Substitutions in a minibinder against a phosphohydrolase

The target is a phosphohydrolase, or possibly one domain of it. Its binding site combines a helical surface, bearing both charged and hydrophobic side chains, with a neighbouring loop.

Target sequence: MSIFITHGNRLIDFANPQNSDIHIDDIIHHLARIPRFGGGLDRHYSVLDHSVYAAMIAKSYLKADDETVFAVLMHDAQEAYLGDVPTPLKNLLPEYKLIEREFERVIQNQFGIKMTDKMQELVKTADLLALKAEKQAFINTPPELEVHWNFLYGLYSVPVSPEDWCDDSRRQFKNAFNYYNKTLNLGLEEIK

The starting binder, a helical design of 63 residues: MSPEEERTMLRILLRSQVAEIEPEGSLPPEIYEEQRPALEAYVKDPNTDPEIAEFSRKILASR

Backbone model:
Amino acid sequence: MSIFITHGNRLIDFANPQNSDIHIDDIIHHLARIPRFGGGLDRHYSVLDHSVYAAMIAKSYLKADDETVFAVLMHDAQEAYLGDVPTPLKNLLPEYKLIEREFERVIQNQFGIKMTDKMQELVKTADLLALKAEKQAFINTPPELEVHWNFLYGLYSVPVSPEDWCDDSRRQFKNAFNYYNKTLNLGLEEIK
Amino acid sequence: MSPEEERTMLRILLRSQVAEIEPEGSLPPEIYEEQRPALEAYVKDPNTDPEIAEFSRKILASR
Repeated sequence: MSIFITHGNRLIDFANPQNSDIHIDDIIHHLARIPRFGGGLDRHYSVLDHSVYAAMIAKSYLKADDETVFAVLMHDAQEAYLGDVPTPLKNLLPEYKLIEREFERVIQNQFGIKMTDKMQELVKTADLLALKAEKQAFINTPPELEVHWNFLYGLYSVPVSPEDWCDDSRRQFKNAFNYYNKTLNLGLEEIK
Repeated sequence: MSPEEERTMLRILLRSQVAEIEPEGSLPPEIYEEQRPALEAYVKDPNTDPEIAEFSRKILASR
């Protein structure tokens, strides 16, 4: 049995994710302390910051429905337990990807997220738009390496920078979570 | 990348550009002119994914 103990003293079972004591307070705490880009930026920018920023994009720029915006807000919640592992490394780790997919499923079920193919595509769209804005705000790529960002070419350059939008991302996330919990009638415990 | 993954990425790209045009009013001219022949081809081809064709028409009409 592969057990991990969270900040809130809750047990996570990596071998049996469905048996894990998943709680939104731990998700918020852990995501706020996990740096985006492996800690490579010259400033603090967390997975929690990214989550609130991507949700804002989905709501305000993609005009996504409430279910989709909530799915965007929560789309990286499994990283609270698994860390933010870059995709090129995950591609070399098929067992990790299987465990990640199981945590995604357990979290979606617990928080009432009924993912459809269209919702998944909108989540991916919001995520890529956020990545482009984050690259523009925080990353100075030498010209000879810009080819590795070509997949962002032509995407919408969202006019509100993540540097400007993300203020108190713990508060922003809590407020968004409570709003969608109520609006979608999910019946979840409110975050105090 | 599989043909379906390529269509998904194209749909994402064009959707984001439509979202930019509708509130902002314009796409950067160099991006528009670079894409314009492909957009015209997507609209003309009856086998084009319906959303790709719809987004292409909206982008073309923005000029």

The helical part of the site comprises target Y61, L62, K118, E121, L122, K124, T125, L128 and L129, while the loop contributes Y153, G154, L155, Y156, S157 and P159. The binder's first helix lies across both parts, its second meets the loop, and its third approaches target K118. All structures and effects on binding described here come from computation rather than experiment. Each mutant is made from the running best, initially the starting design, and compared with it.

What does S16L + E34A do to the starting design? It is predicted to impair binding severely. Binder S16, in the first helix, rests against target L129 and hydrogen-bonds to the Y156 backbone, while binder E34, in the second, hydrogen-bonds to target Y153. Neither new side chain can form such bonds, which may explain the loss, but the mutant cannot be placed reliably on the target.

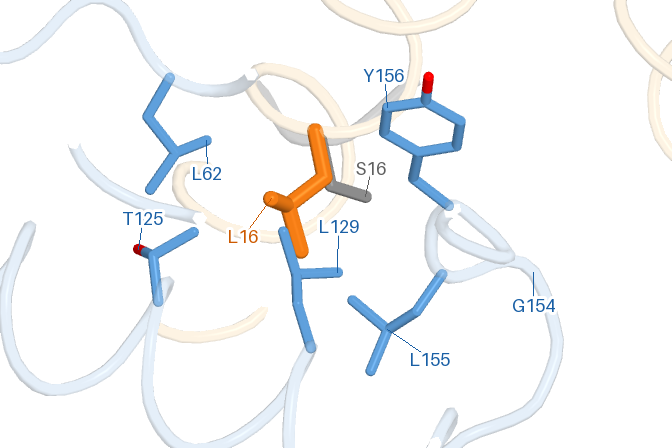
S16L is overlaid on the earlier pose near target L129 and Y156, with the old side chain gray, the new one orange and target residues blue. Here and below, any dashes link polar atoms that lie close in one sampled model; a bond that most other predictions lack is treated as absent in the text.

How does E51L, in the third helix, fare? This substitution is predicted to impair binding greatly. Binder E51 forms a salt bridge with target K118, although it also lies near the like-charged target E121. Leucine removes both attraction and repulsion, and the binder's position becomes uncertain, suggesting that the attraction matters more.

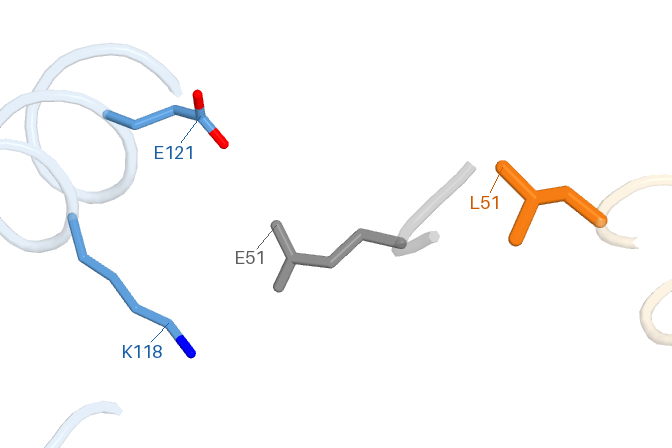
E51L is overlaid on the earlier pose beside target K118 and E121.

What about E51Q? It too is predicted to impair binding greatly, leaving no dependable model of the complex. Glutamine keeps roughly the size of glutamate and remains polar, but has no charge. Together with the leucine result, this points to the charge pairing with target K118 as the useful feature.

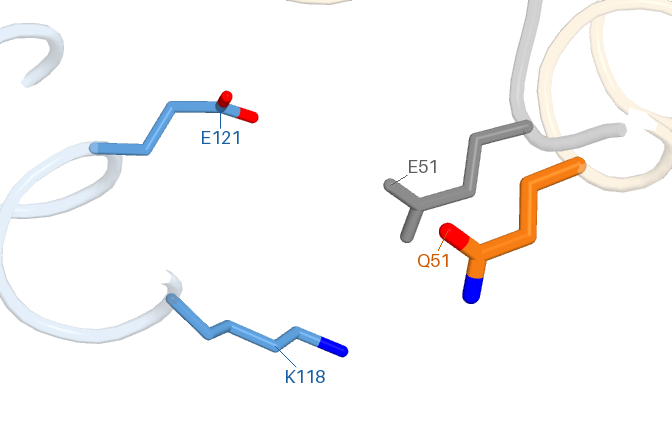
E51Q is superimposed on the earlier pose next to target K118 and E121.

What follows from A19G + E20L in the first helix? The pair is predicted to impair binding. Binder A19 only grazes target Y61, L62 and Y156, and binder E20 lies against that same Y156. The new contacts are uncertain. Glycine may loosen the helix, and leucine may suit the tyrosine less well, but their effects cannot be separated.

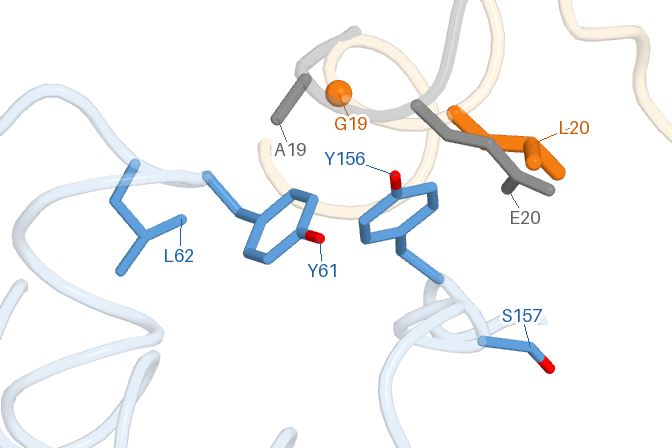
A19G + E20L is shown with target Y61, L62, Y156 and S157.

How does L13K, also in the first helix, change things? It is predicted to improve binding greatly, and this mutant becomes the running best. Binder L13 sat against target G154 and L155, whereas lysine hydrogen-bonds to the backbone of target Y153. Loops often leave backbone carbonyls exposed, so a long, flexible hydrogen-bond donor plausibly suits this spot better than a purely hydrophobic side chain.

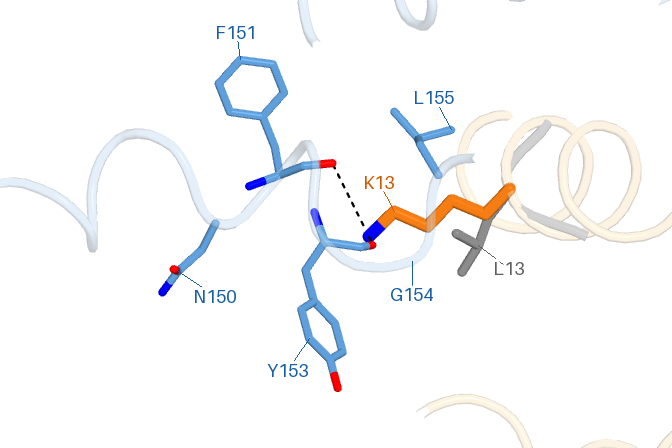
L13K is shown beside target Y153, G154 and L155.

With K13 carried forward, what does K13I do? Isoleucine is predicted to impair binding sharply. Its side chain cannot donate the hydrogen bond to the target Y153 backbone, and no trustworthy placement emerges. Both leucine and isoleucine thus trail lysine, consistent with a preference for reach and a polar tip.

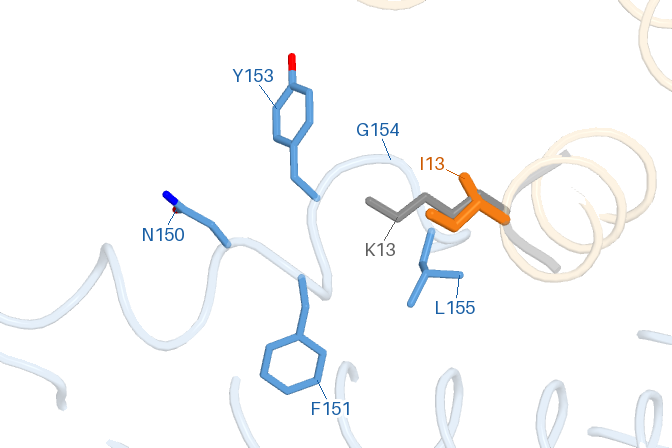
K13I is overlaid on the earlier pose near target Y153, G154 and L155.

What is the effect of E20M alone? It is predicted to impair binding. Methionine lies against target Y156 just as glutamate did, so the more hydrophobic side chain finds no new partner. The contacts do not explain the decline.

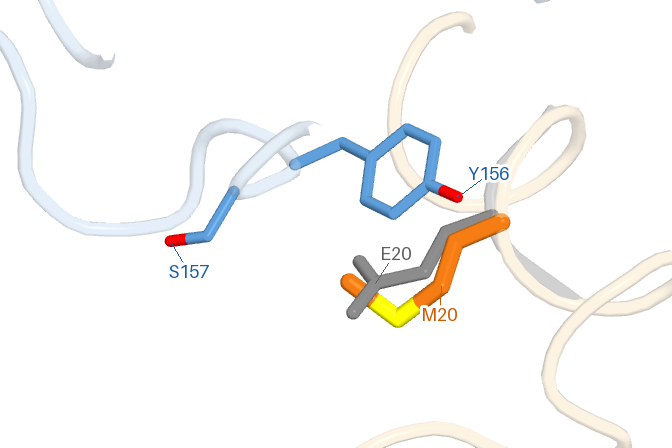
E20M is shown with target Y156 and S157.

How does I12Q + E20D compare with the running best? This mutant is predicted to impair binding severely, and its arrangement on the target is unresolved. Binder I12 nestles among target E121, K124, T125 and L128, where polar glutamine probably makes a poor replacement. Aspartate also shortens the binder side chain that reaches target Y156, so either substitution could contribute.

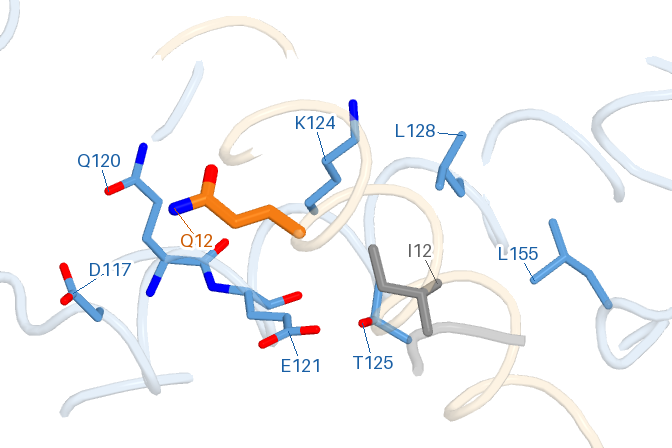
I12Q is overlaid on the earlier pose among target E121, K124, T125 and L128.

What does E51L do now that the binder carries K13? Again it is predicted to impair binding, though by a smaller margin. The binder shifts, and L51 trades the salt bridge to target K118 for packing against target A55, M56, K59, A176 and Y180. Binder K13 now leans on target Y153, and binder S16 meets target L155 and hydrogen-bonds through its backbone to target Y61. Binder R15 also escapes the like charge of target K118. However, binder I12 and E20 lose contact with target E121 and Y156, respectively, and the gains apparently fail to cover the losses.

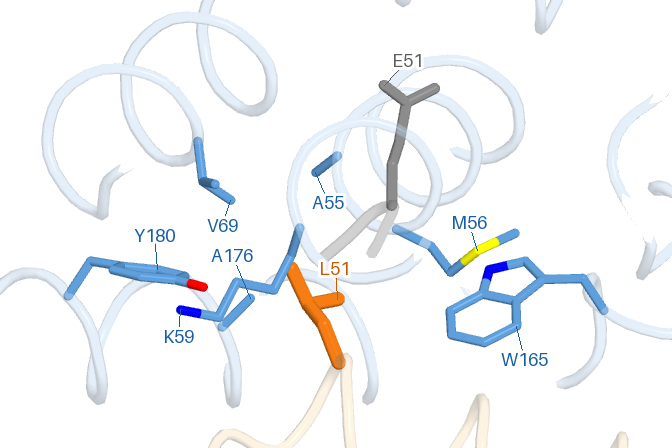
E51L is shown near target A55, M56, K59, A176 and Y180, with the old binder laid onto the new pose.

What happens with M9V + E20F? Together they are predicted to impair binding strongly. Binder M9, in the first helix, reaches target L128, and valine is both shorter and less suited to a helix. Phenylalanine could in principle take over the contact with target Y156, but the modelled complex is too uncertain to tell.

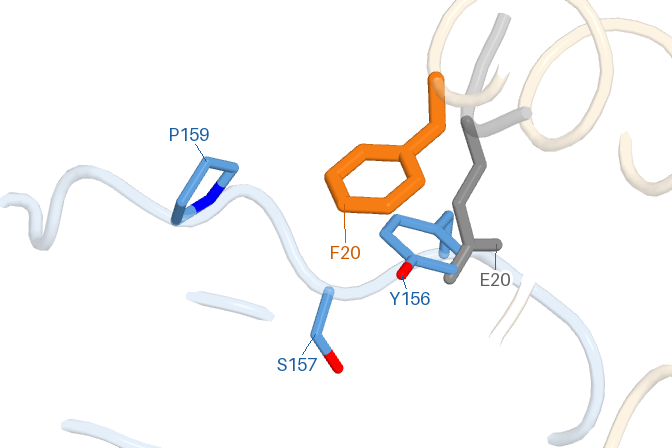
E20F is shown near target Y156, S157 and P159.

And R11K + K13V? This combination is predicted to impair binding greatly, with no reliable docked position. Binder R11 lies along target E121 and forms a salt bridge with it. Lysine retains the charge but lacks arginine's broad guanidinium group, while valine at binder position 13 gives up the hydrogen bond to target Y153. Either loss might matter.

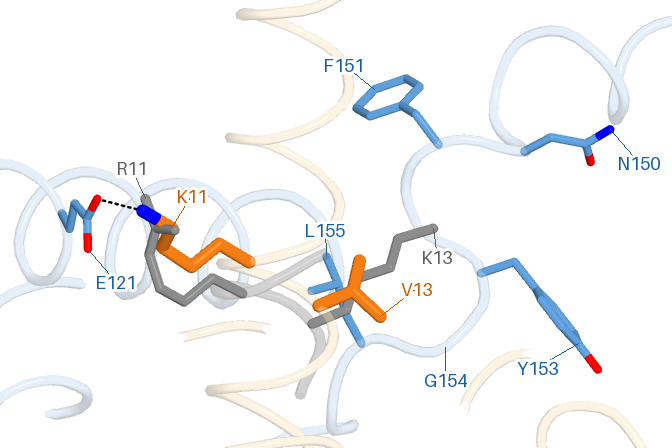
R11K + K13V is shown with target E121, Y153, G154 and L155.

Where does R15K + E20F leave the design? It is predicted to impair binding substantially. Binder K15 still touches target L122, without the close approach to like-charged target K118 that arginine made, and binder F20 keeps the contact with target Y156. These contacts offer no clear reason for so large a drop.

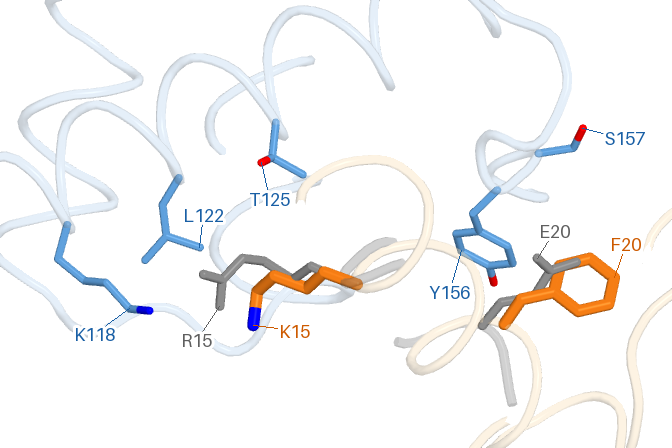
R15K + E20F is shown with target K118, L122 and Y156.

What comes of R11T + E34D? The pair is predicted to impair binding severely, and where the mutant sits is unclear. Threonine cannot reproduce the salt bridge from binder R11 to target E121. Aspartate keeps the charge of binder E34 but has less reach toward target Y153, which may add to the cost.

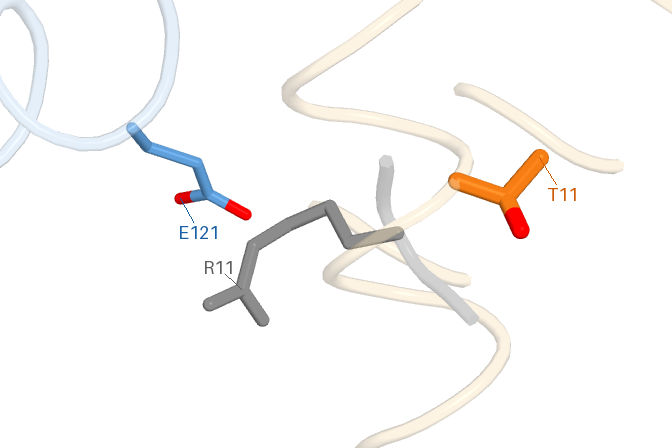
R11T is superimposed on the earlier pose beside target E121.

How does E20K + E34D turn out? It is predicted to impair binding greatly. Binder K20 stays against target Y156, and binder D34 still hydrogen-bonds to target Y153 but no longer packs against it. Binder E24 also loses its contact with target Y156. A looser fit around these tyrosines may be responsible, though the charge reversal could contribute.

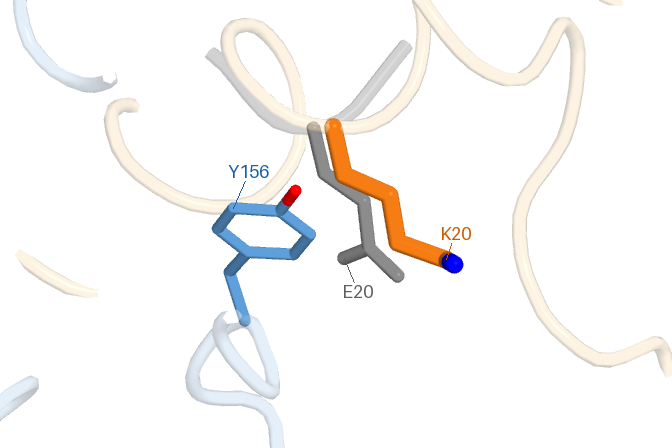
E20K is shown next to target Y156.

What does I12Y + I31L bring? This mutant is predicted to impair binding sharply and has no well-defined placement. Tyrosine may be too bulky for the space binder I12 fills between target E121, K124, T125 and L128. Binder I31, in the second helix, touches target Y153, and leucine's different branching could disturb that fit as well.

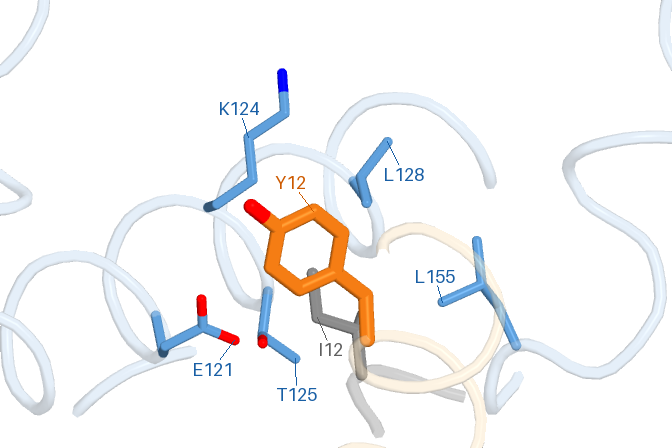
I12Y is shown among target E121, K124, T125 and L128.

What is the result of R11Q + Q17L? These substitutions are predicted to impair binding strongly. Glutamine removes the charge that pairs binder R11 with target E121, and leucine removes the amide through which binder Q17 hydrogen-bonds to the target G154 backbone. The new contacts cannot be trusted, but losing polar anchors on both parts of the site is a plausible cause.

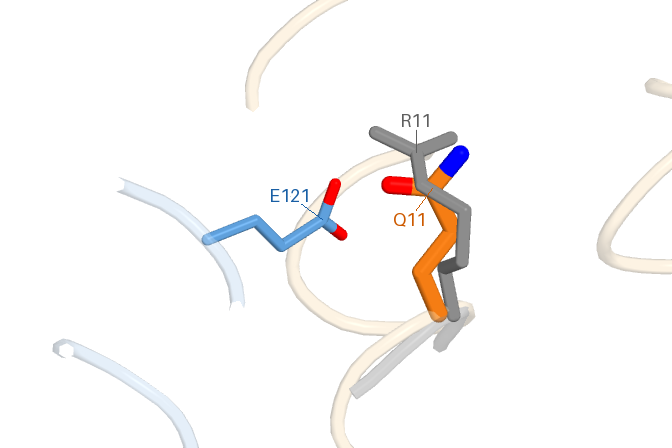
R11Q is overlaid on the earlier pose near target E121.

How does the binder respond to E6R + E54A? The change is predicted to impair binding greatly, leaving the complex poorly defined. Neither binder E6, in the first helix, nor E54, in the third, touches the target consistently, so direct contacts do not explain this. The more positive overall charge, or an effect on the binder's fold, might.

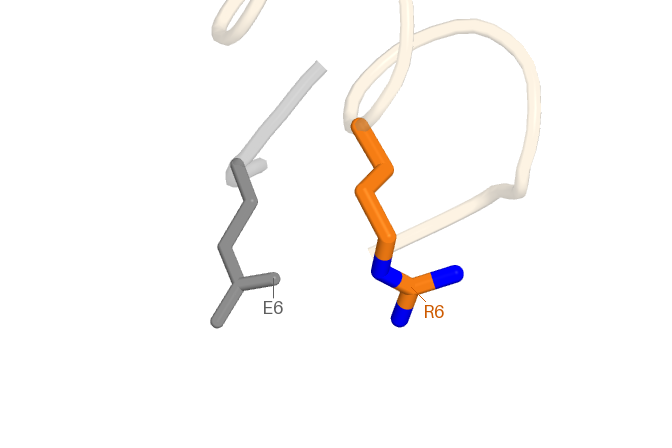
E6R is overlaid on the earlier pose, with no target residue close enough to draw.

What about E20W + P23G, toward the end of the first helix? It is predicted to improve binding and becomes the running best. Where binder E20 met only target Y156, tryptophan spreads across L155, Y156 and S157, and binder A19 now settles against target Y156 too. Binder G23, like the proline before it, merely brushes that tyrosine. The broad indole ring may cover the loop better, but removing proline may also let the backbone adjust, so neither substitution alone can take the credit.

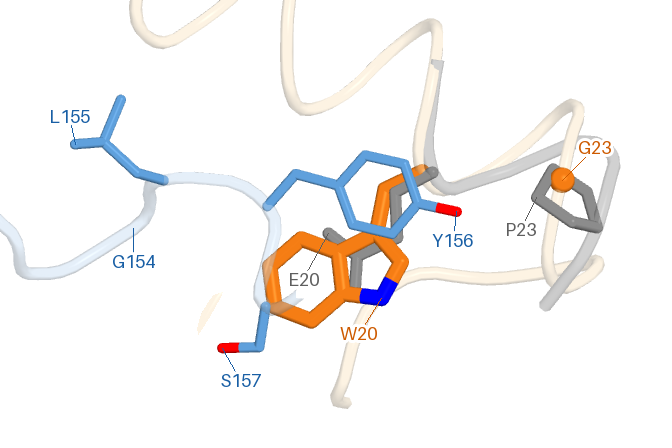
E20W + P23G is shown with target G154, L155, Y156 and S157.

The best design overall carries L13K + E20W + P23G. Its interface is modelled with confidence, and the combination is predicted to improve binding greatly over the start.

Final sequence: MSPEEERTMLRIKLRSQVAWIEGEGSLPPEIYEEQRPALEAYVKDPNTDPEIAEFSRKILASR

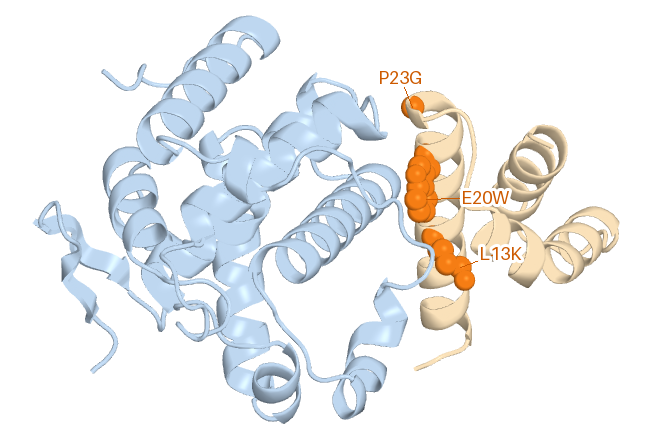
The whole final complex is shown with the target pale blue, the binder pale orange and the side chains that differ from the start as orange spheres.

The predictions favor a binder whose first helix spans both parts of the site. On the helical surface, binder M9 and I12 supply hydrophobic packing around target L128, binder R11 and R15 pair with target E121, and binder E51 offers a negative charge to target K118. Of these, E51 has the most direct support, since neutral replacements fare worse on their own.

Along the target loop, the predictions favor polar side chains near its backbone and broad packing near its tyrosines. Lysine at binder position 13 is the clearest gain, although in the final model it rests against target G154 and L155 without the earlier hydrogen bond, so that bond may not be the whole explanation. Binder S16 and Q17 hydrogen-bond to the loop backbone, binder I31 and E34 hold target Y153, and binder W20, favored together with G23, covers target L155 through S157.

The predictions argue against branched hydrophobic residues at binder position 13, loss of charge at 51 and methionine at 20. More tentatively, because the evidence comes from paired substitutions, they also discourage polar or bulky residues at 12, replacing either interface arginine, shortening M9 or E34, and exchanging S16 or Q17 for leucine.